Substitutions in an antibody Fv modelled against a Spirulina subsalsa response regulator

The Fv covered a helix of this Spirulina subsalsa response regulator, together with neighbouring loops and strand residues, a surface mixing charged and nonpolar side chains. All structures and binding effects were computed, not measured.

Target: MSQVLIIDQSPSFRQKLASLLQSCNCSVVEAEDGLEAQVKFAEHLPDLVITDTIVPSLNGYQFCTWLRNHPHWNQVPVVFCSNRNTEFDRMWGLKKGANAYVVKSAMSQELPPILAILLRSGMQVKQVA

Starting Fv: VH: EVQLQQSGAELVRPGASVKLSCKASGYTLASHAMHWVKQTPVHGLEWIGAINPGSGRTVYNQKFKGKATLTADISSTTAYMELRSLTSEDSAVYFCISYSPSGRKTYWGQGTTLTVSS VL: DIVMTQSPSSLAVSAGEKVTLSCKSSQSLPYSDYEPIAVAWYQQKPGLSPTLLIYWNSKRASGVPDRFTGSGSGTDFTLTITSVQAEDLAVYYCKQYGPPHTFGGGTKLEIK

Predicted structure:
Amino acid sequence: MSQVLIIDQSPSFRQKLASLLQSCNCSVVEAEDGLEAQVKFAEHLPDLVITDTIVPSLNGYQFCTWLRNHPHWNQVPVVFCSNRNTEFDRMWGLKKGANAYVVKSAMSQELPPILAILLRSGMQVKQVA
Amino acid sequence: EVQLQQSGAELVRPGASVKLSCKASGYTLASHAMHWVKQTPVHGLEWIGAINPGSGRTVYNQKFKGKATLTADISSTTAYMELRSLTSEDSAVYFCISYSPSGRKTYWGQGTTLTVSS
Amino acid sequence: DIVMTQSPSSLAVSAGEKVTLSCKSSQSLPYSDYEPIAVAWYQQKPGLSPTLLIYWNSKRASGVPDRFTGSGSGTDFTLTITSVQAEDLAVYYCKQYGPPHTFGGGTKLEIK
């Protein structure tokens, strides 16, 4: 069972996302801001992170940069899940090293297949096509 | 109730290896990282490393790389730490630790005393 | 590695007194431009495993009495016990959330 850290300041959205992830056979650790997320990452060593772009203390882009610059955790998959849907937002997220960008309104359709790919490649370390 | 039950005390000779265990109950091991800590009177508490049992991913304190190897067996709900090339410096009490999802609780095993003696 | 330095190493006080335990980190911030390193405090009573008192610098863990208060930021962190009781006899450790996670050397509290 894979563990996913979700980072979003909205309790109702975190509950919705957690229910979706549980239906994908994932356990969930929740954080409402970037500083809480850093601590919980160190405590739980999640297999994947899903983060909104805008969260308090340390925004989602900054959290992703922190992971990519970390000596131990630079390969952990990151998915942005956000209401922001401009081409710039998507390009910037991917430039910061995220593996995918999903709009919240489409998450039920788009997120499960993305999780299957990203958690499978984590299991293989490097992957096979 | 979450409970971490560690294996019993060990008396071993220098140069040997030992494998300590930590059995989890009251939660799903696959969804909780297991941390390991060494305690001595001289150095106090030292973090050794952690394992994500679901994926097998590990992270180590650089001081313990090569000394400790962390593994987990989901089917038996048990995490393991192997310590190799033992010296008297490895004599300590070793704890396994898990965190609740909220961070409001930390679960510690009862500790395993390892004595390395010629 | 971030070094956590605790002081005093030990002290003895009478029941009902207020004590303040110090923990100082070798660095004021984590690896980003934002908040200082989160600190946890643990209590280890004689012969027992440590237990969590304070997480995220200042939040009390479940079941921890109100007399325990954590505070601090930057490099300076404190645990305050406002009215020490006999059952508070323990060694107290601070920790930061690495990696590596690092603990302070501990402060032994005795009750006269």

Numbering is sequential along each chain. Binder residues are marked heavy or light, and each mutant was compared with the working design, the best up to that point.

(1) Heavy S31A and S100I were examined together, and predicted binding was diminished. Heavy Ala31 kept the backbone hydrogen bond to target Gln3. In CDR-H3, however, the backbone bonds from position 100 to target His44 and from Pro101 to target Lys40 disappeared, suggesting that the branched isoleucine disturbed the loop.

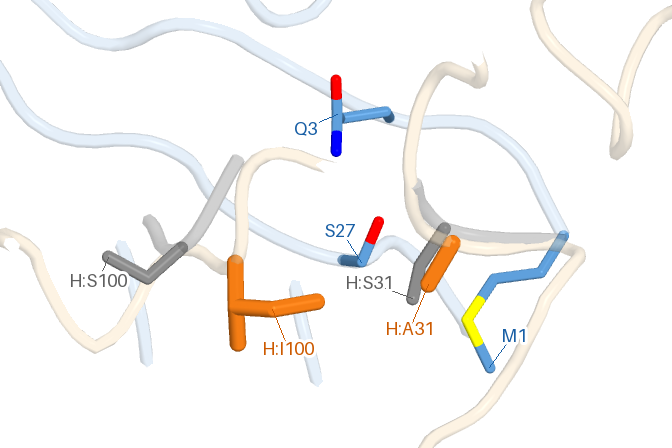
Heavy S31A and S100I, shown with target Met1, Gln3 and Ser27, with old side chains gray, new ones orange and target residues blue. These views use one predicted model apiece and draw its polar contacts as dashes; the text follows the consensus of the predictions, so the two can differ.

(2) For heavy Y99E, the computed verdict was much worse binding. The CDR-H3 tyrosine had rested against target Glu43, and the mutant could not be placed reliably. Charge repulsion probably compounded the loss of the ring.

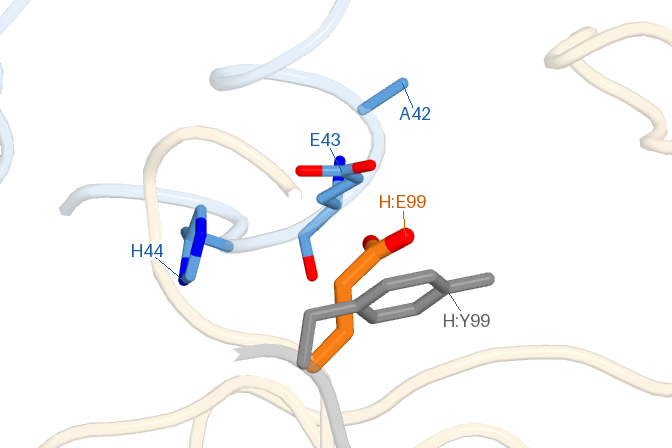
Heavy Y99E overlaid on the working design's pose, with target Ala42, Glu43 and His44.

(3) Relative to the working design, heavy N52D with light P36L sharply lowered predicted affinity. No dependable binding mode emerged. Heavy Asn52, in CDR-H2, had hydrogen-bonded to target Asp47 and the Leu45 backbone, whereas light Pro36 only grazed target Leu35. Aspartate lacks the amide donor and could repel Asp47, making it the likelier cause.

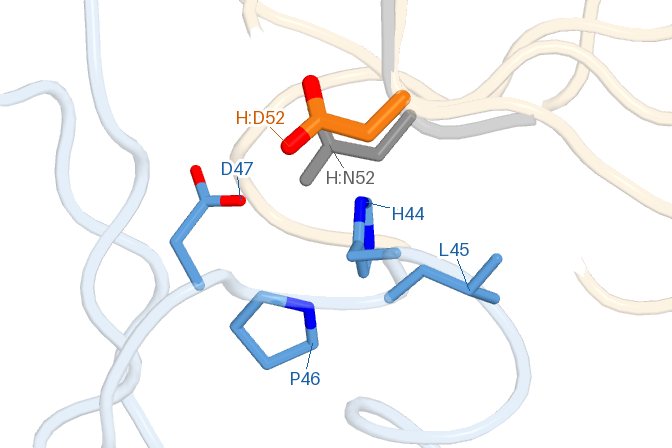
Heavy N52D overlaid on the working design's pose, with target Leu45, Pro46 and Asp47.

(4) The modelled outcome for heavy Y99H with light P36Q was a loss. Heavy His99 still lay against target Glu43, but light Gln36 found no lasting contact, the Fv shifted, and light Tyr34 left target Leu58. Either the smaller ring or a loosened CDR-L1 could have been responsible.

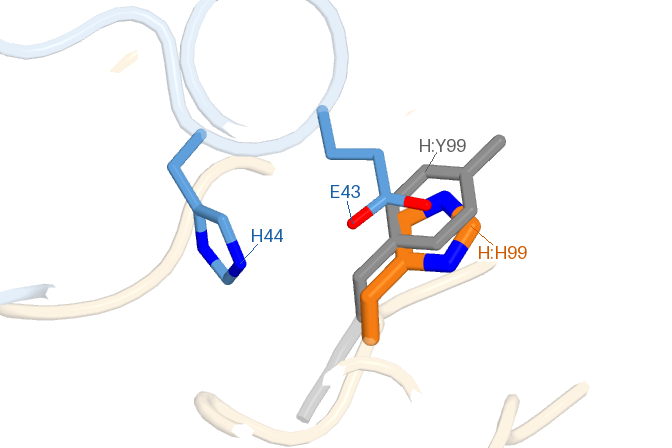
Heavy Y99H with target Glu43 and His44.

(5) The mutant carrying light E35L and A38V was expected to bind more tightly than the working design. In CDR-L1, light Leu35 exchanged the glutamate's contact with target Leu35 for packing against Gln38, Leu58 and Trp66. Light Val38 nestled against target Leu35 and Val39, where alanine had hardly reached, and light Pro36 also settled on target Leu35. Better filling of this largely nonpolar patch was a plausible explanation. Both substitutions were carried forward.

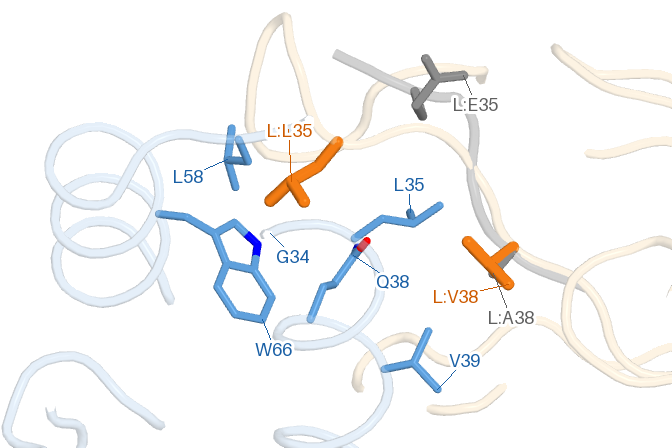
Light E35L and A38V, with the old binder laid onto the new pose, beside target Leu35, Gln38, Val39, Leu58 and Trp66.

(6) Heavy Y99R diminished predicted binding. Arginine kept the packing on target Glu43 and added a salt bridge to it, while light Trp56 gained contact with target Lys40 and light Pro36 lost target Leu35. Charge pairing apparently could not replace the broad tyrosine ring.

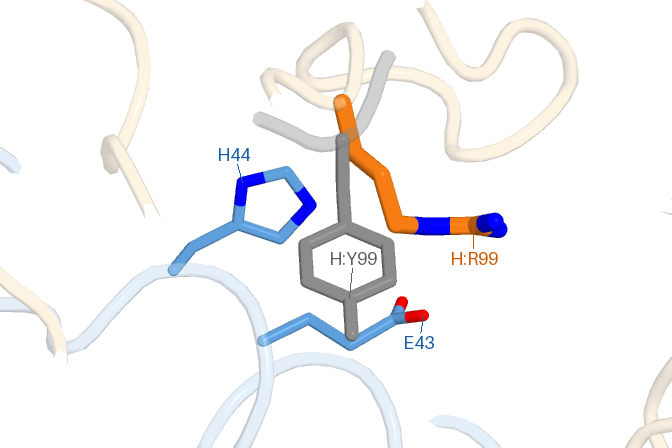
Heavy Y99R with target Glu43 and His44.

(7) For heavy H35R with light Y97N, computed binding worsened greatly, and the orientation of the Fv became uncertain. Heavy His35, in CDR-H1, had packed against target Glu43 and hydrogen-bonded to its backbone. Light Tyr97, in CDR-L3, had covered target Val39 and Glu43. Altering two partners of Glu43 at once may have undone the site.

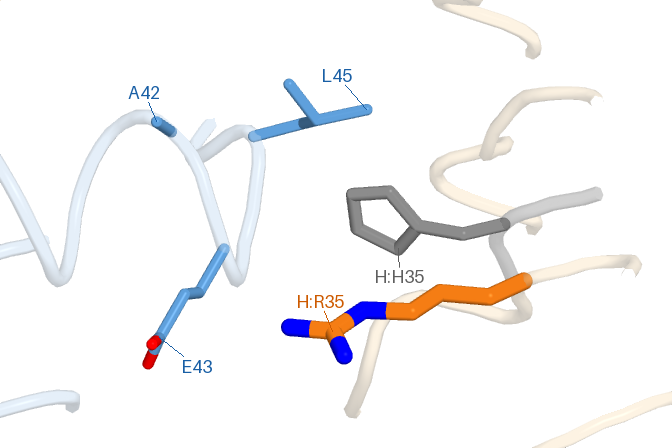
Heavy H35R with target Ala42, Glu43 and Leu45.

(8) Heavy S55V with Y99G lowered predicted affinity far below the baseline. Heavy Val55 touched target Asp47 but could not supply the serine's hydrogen bond. Heavy Gly99 gave up the packing on target Glu43 and merely brushed His44. Both losses probably mattered.

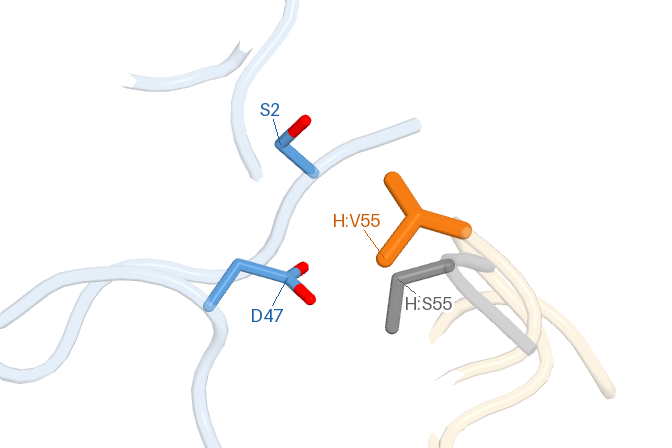
Heavy S55V with target Ser2 and Asp47.

(9) The modelled result for heavy S55T with light P36N was a loss. Threonine preserved the hydrogen bond to target Asp47, while target Leu45 gained packing from heavy Ala33 and lost it from heavy Arg57. Light Asn36 scarcely reached target Leu35, on which proline had rested. These modest changes did not single out a cause.

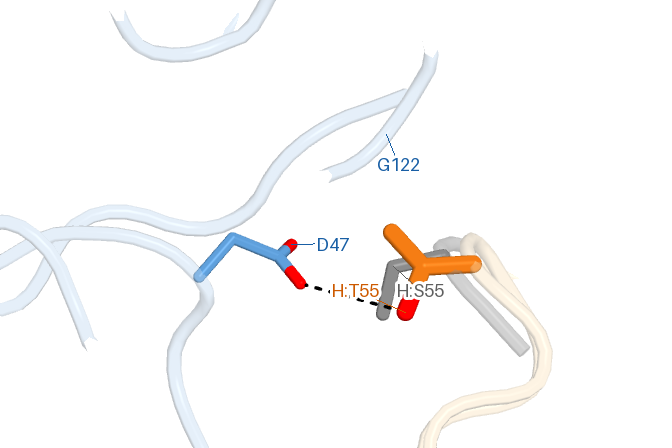
Heavy S55T with target Asp47 and Gly122.

(10) The heavy R104S, light L35E mutant was expected to bind about as well as the working design. Heavy position 104 made no persistent contact with either side chain. The restored light Glu35 gave up target Gln38 and Leu58 but packed against and hydrogen-bonded to Trp66, perhaps in compensation. Leucine thus seemed dispensable here, and the working design stayed unchanged.

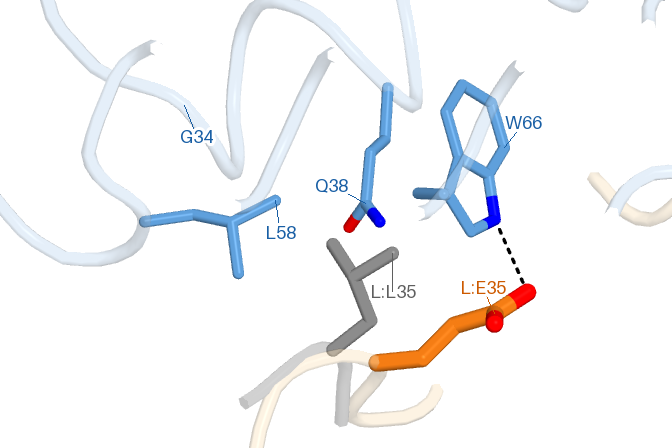
Light L35E with target Gln38, Leu58 and Trp66.

(11) Light Y97D and P99T were examined together, and predicted binding was greatly diminished. The complex had no well-defined arrangement. Light Tyr97 had lain on target Val39 and Glu43, and light Pro99 on target His70 and Trp73. An acid near Glu43, the loss of proline's rigidity, or both could have been responsible.

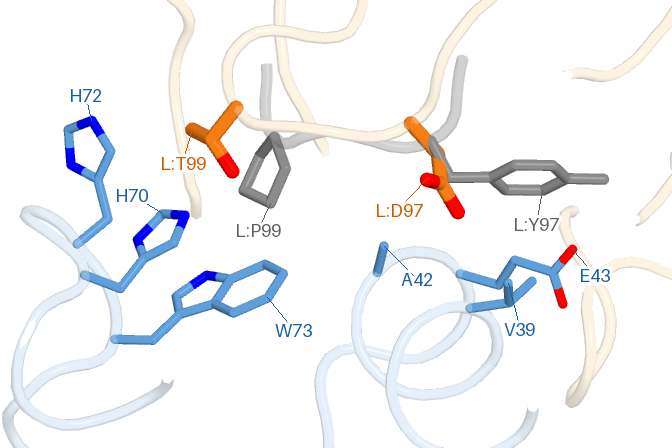
Light Y97D and P99T overlaid on the working design's pose, with target Val39, Glu43, His70 and Trp73.

(12) For light Y97Q, the computed verdict was improved binding. Glutamine kept the packing on target Val39 and hydrogen-bonded to Glu43, which tyrosine had only leaned against. Light Pro99 moved from target His70 toward Ala42 and Trp66, and light His101 reached Glu43, although light Leu35 lost Trp66 and heavy Arg57 lost target Leu45. A neutral donor long enough to span Val39 and Glu43 appeared to suit the site. The substitution was kept.

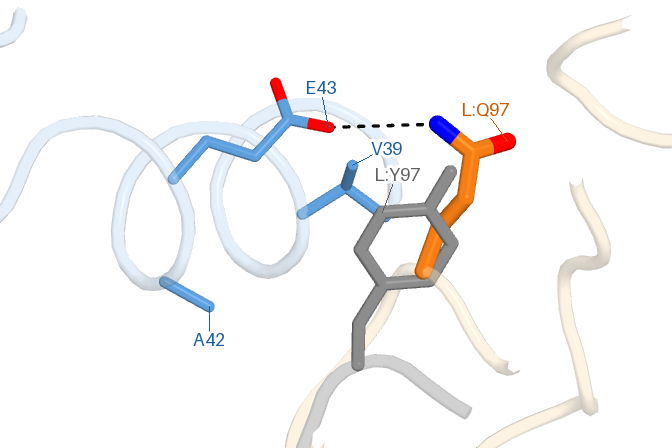
Light Y97Q with target Val39, Ala42 and Glu43.

(13) Against the new baseline, heavy S55G with S102A lowered predicted affinity. Glycine forfeited the hydrogen bond to target Asp47, while heavy position 102 remained at the fringe of target Lys40. Light Leu35 regained target Trp66, but the missing hydroxyl probably counted for more.

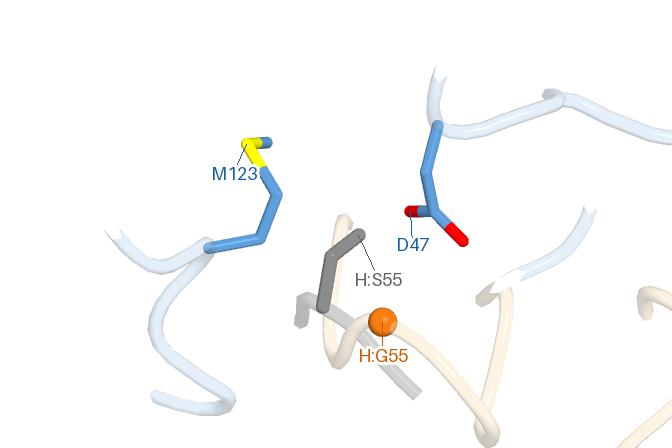
Heavy S55G with target Asp47 and Met123.

(14) The modelled outcome for heavy S31L with light G98F was a loss. Heavy Leu31 traded the backbone bond to target Gln3 for packing on Met1. Light Phe98 reached target Gln38 and Trp66, where glycine had only skimmed Val39. However, light Tyr31, Pro99 and His101 lost target Pro71, Trp66 and Ala42, respectively, so the added bulk may have displaced existing contacts.

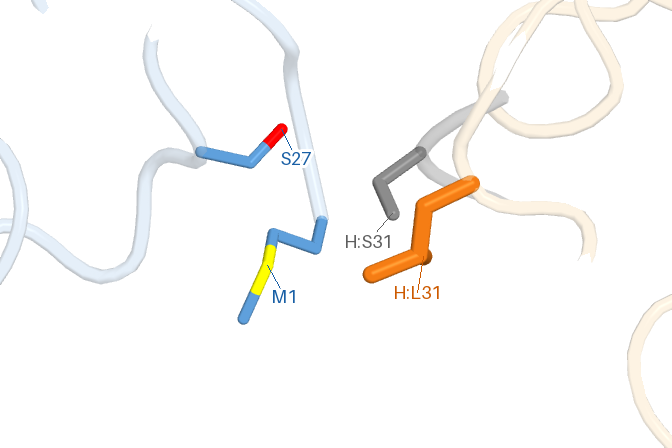
Heavy S31L with target Met1 and Ser27.

(15) The heavy G54R, light P36R mutant was expected to bind more tightly than the working design. Heavy Gly54 had hardly met target Met1, whereas arginine formed a salt bridge with Asp47. Light Arg36 stayed peripheral, near target Leu35 and Ser57, and light Tyr31 and His101 lost target Pro71 and Glu43, respectively. The salt bridge was the likelier source of the gain, though it was not tested alone. Both substitutions were carried forward.

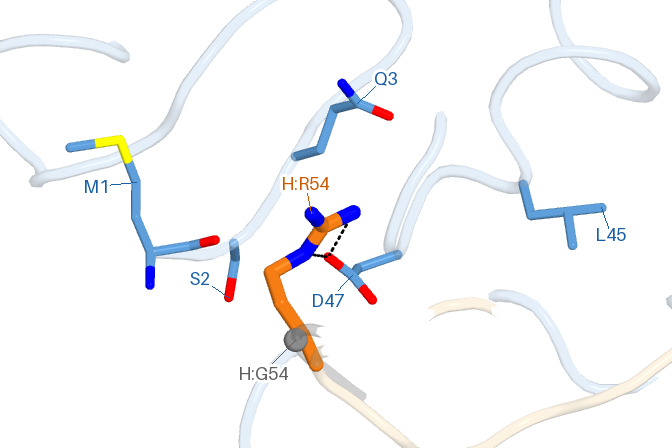
Heavy G54R with target Met1, Gln3, Leu45 and Asp47.

(16) Heavy T58S left predicted binding essentially unaffected. The CDR-H2 threonine had only grazed target His72, and serine made no consistent contact, so little was at stake. It was not adopted.

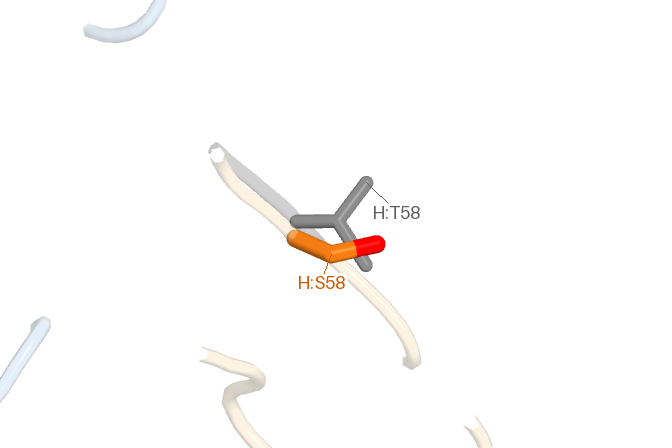
Heavy T58S, with no target residue close enough to be drawn.

The best design overall was mutant 15, carrying heavy G54R and light E35L, P36R, A38V and Y97Q. Its interface was modelled with confidence, and it was predicted to bind far better than the starting Fv.

Final Fv: VH: EVQLQQSGAELVRPGASVKLSCKASGYTLASHAMHWVKQTPVHGLEWIGAINPRSGRTVYNQKFKGKATLTADISSTTAYMELRSLTSEDSAVYFCISYSPSGRKTYWGQGTTLTVSS VL: DIVMTQSPSSLAVSAGEKVTLSCKSSQSLPYSDYLRIVVAWYQQKPGLSPTLLIYWNSKRASGVPDRFTGSGSGTDFTLTITSVQAEDLAVYYCKQQGPPHTFGGGTKLEIK

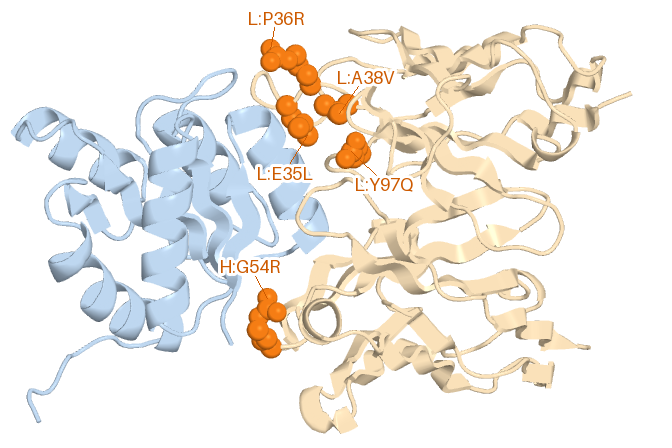
The whole final complex, with the target pale blue, the binder pale orange and side chains differing from the start as orange spheres.

The predictions favored a binder built around two target acids. Glu43 was best served by the ring of heavy Tyr99, the backbone-binding heavy His35 and the neutral amide of light Gln97. Asp47 was suited by donors and positive charge: heavy Asn52, a serine at heavy 55 and an arginine at heavy 54. Heavy Ser100 and Pro101 supplied backbone bonds to target His44 and Lys40. Nonpolar packing completed the interface, with light Val38 and Trp56 on target Leu35 and Val39, light Pro99 on target Ala42, Trp66 and Trp73, and heavy Ala33 and Val59 on target Leu45. Light 35 appeared to accept either leucine or glutamate.

The predictions argued against placing acids near Glu43 or Asp47 and against replacing heavy Tyr99, even with a salt-bridging residue. More tentatively, since these substitutions came in pairs, they also disfavored removing the heavy 55 hydroxyl or adding bulk at heavy 100 or light 98.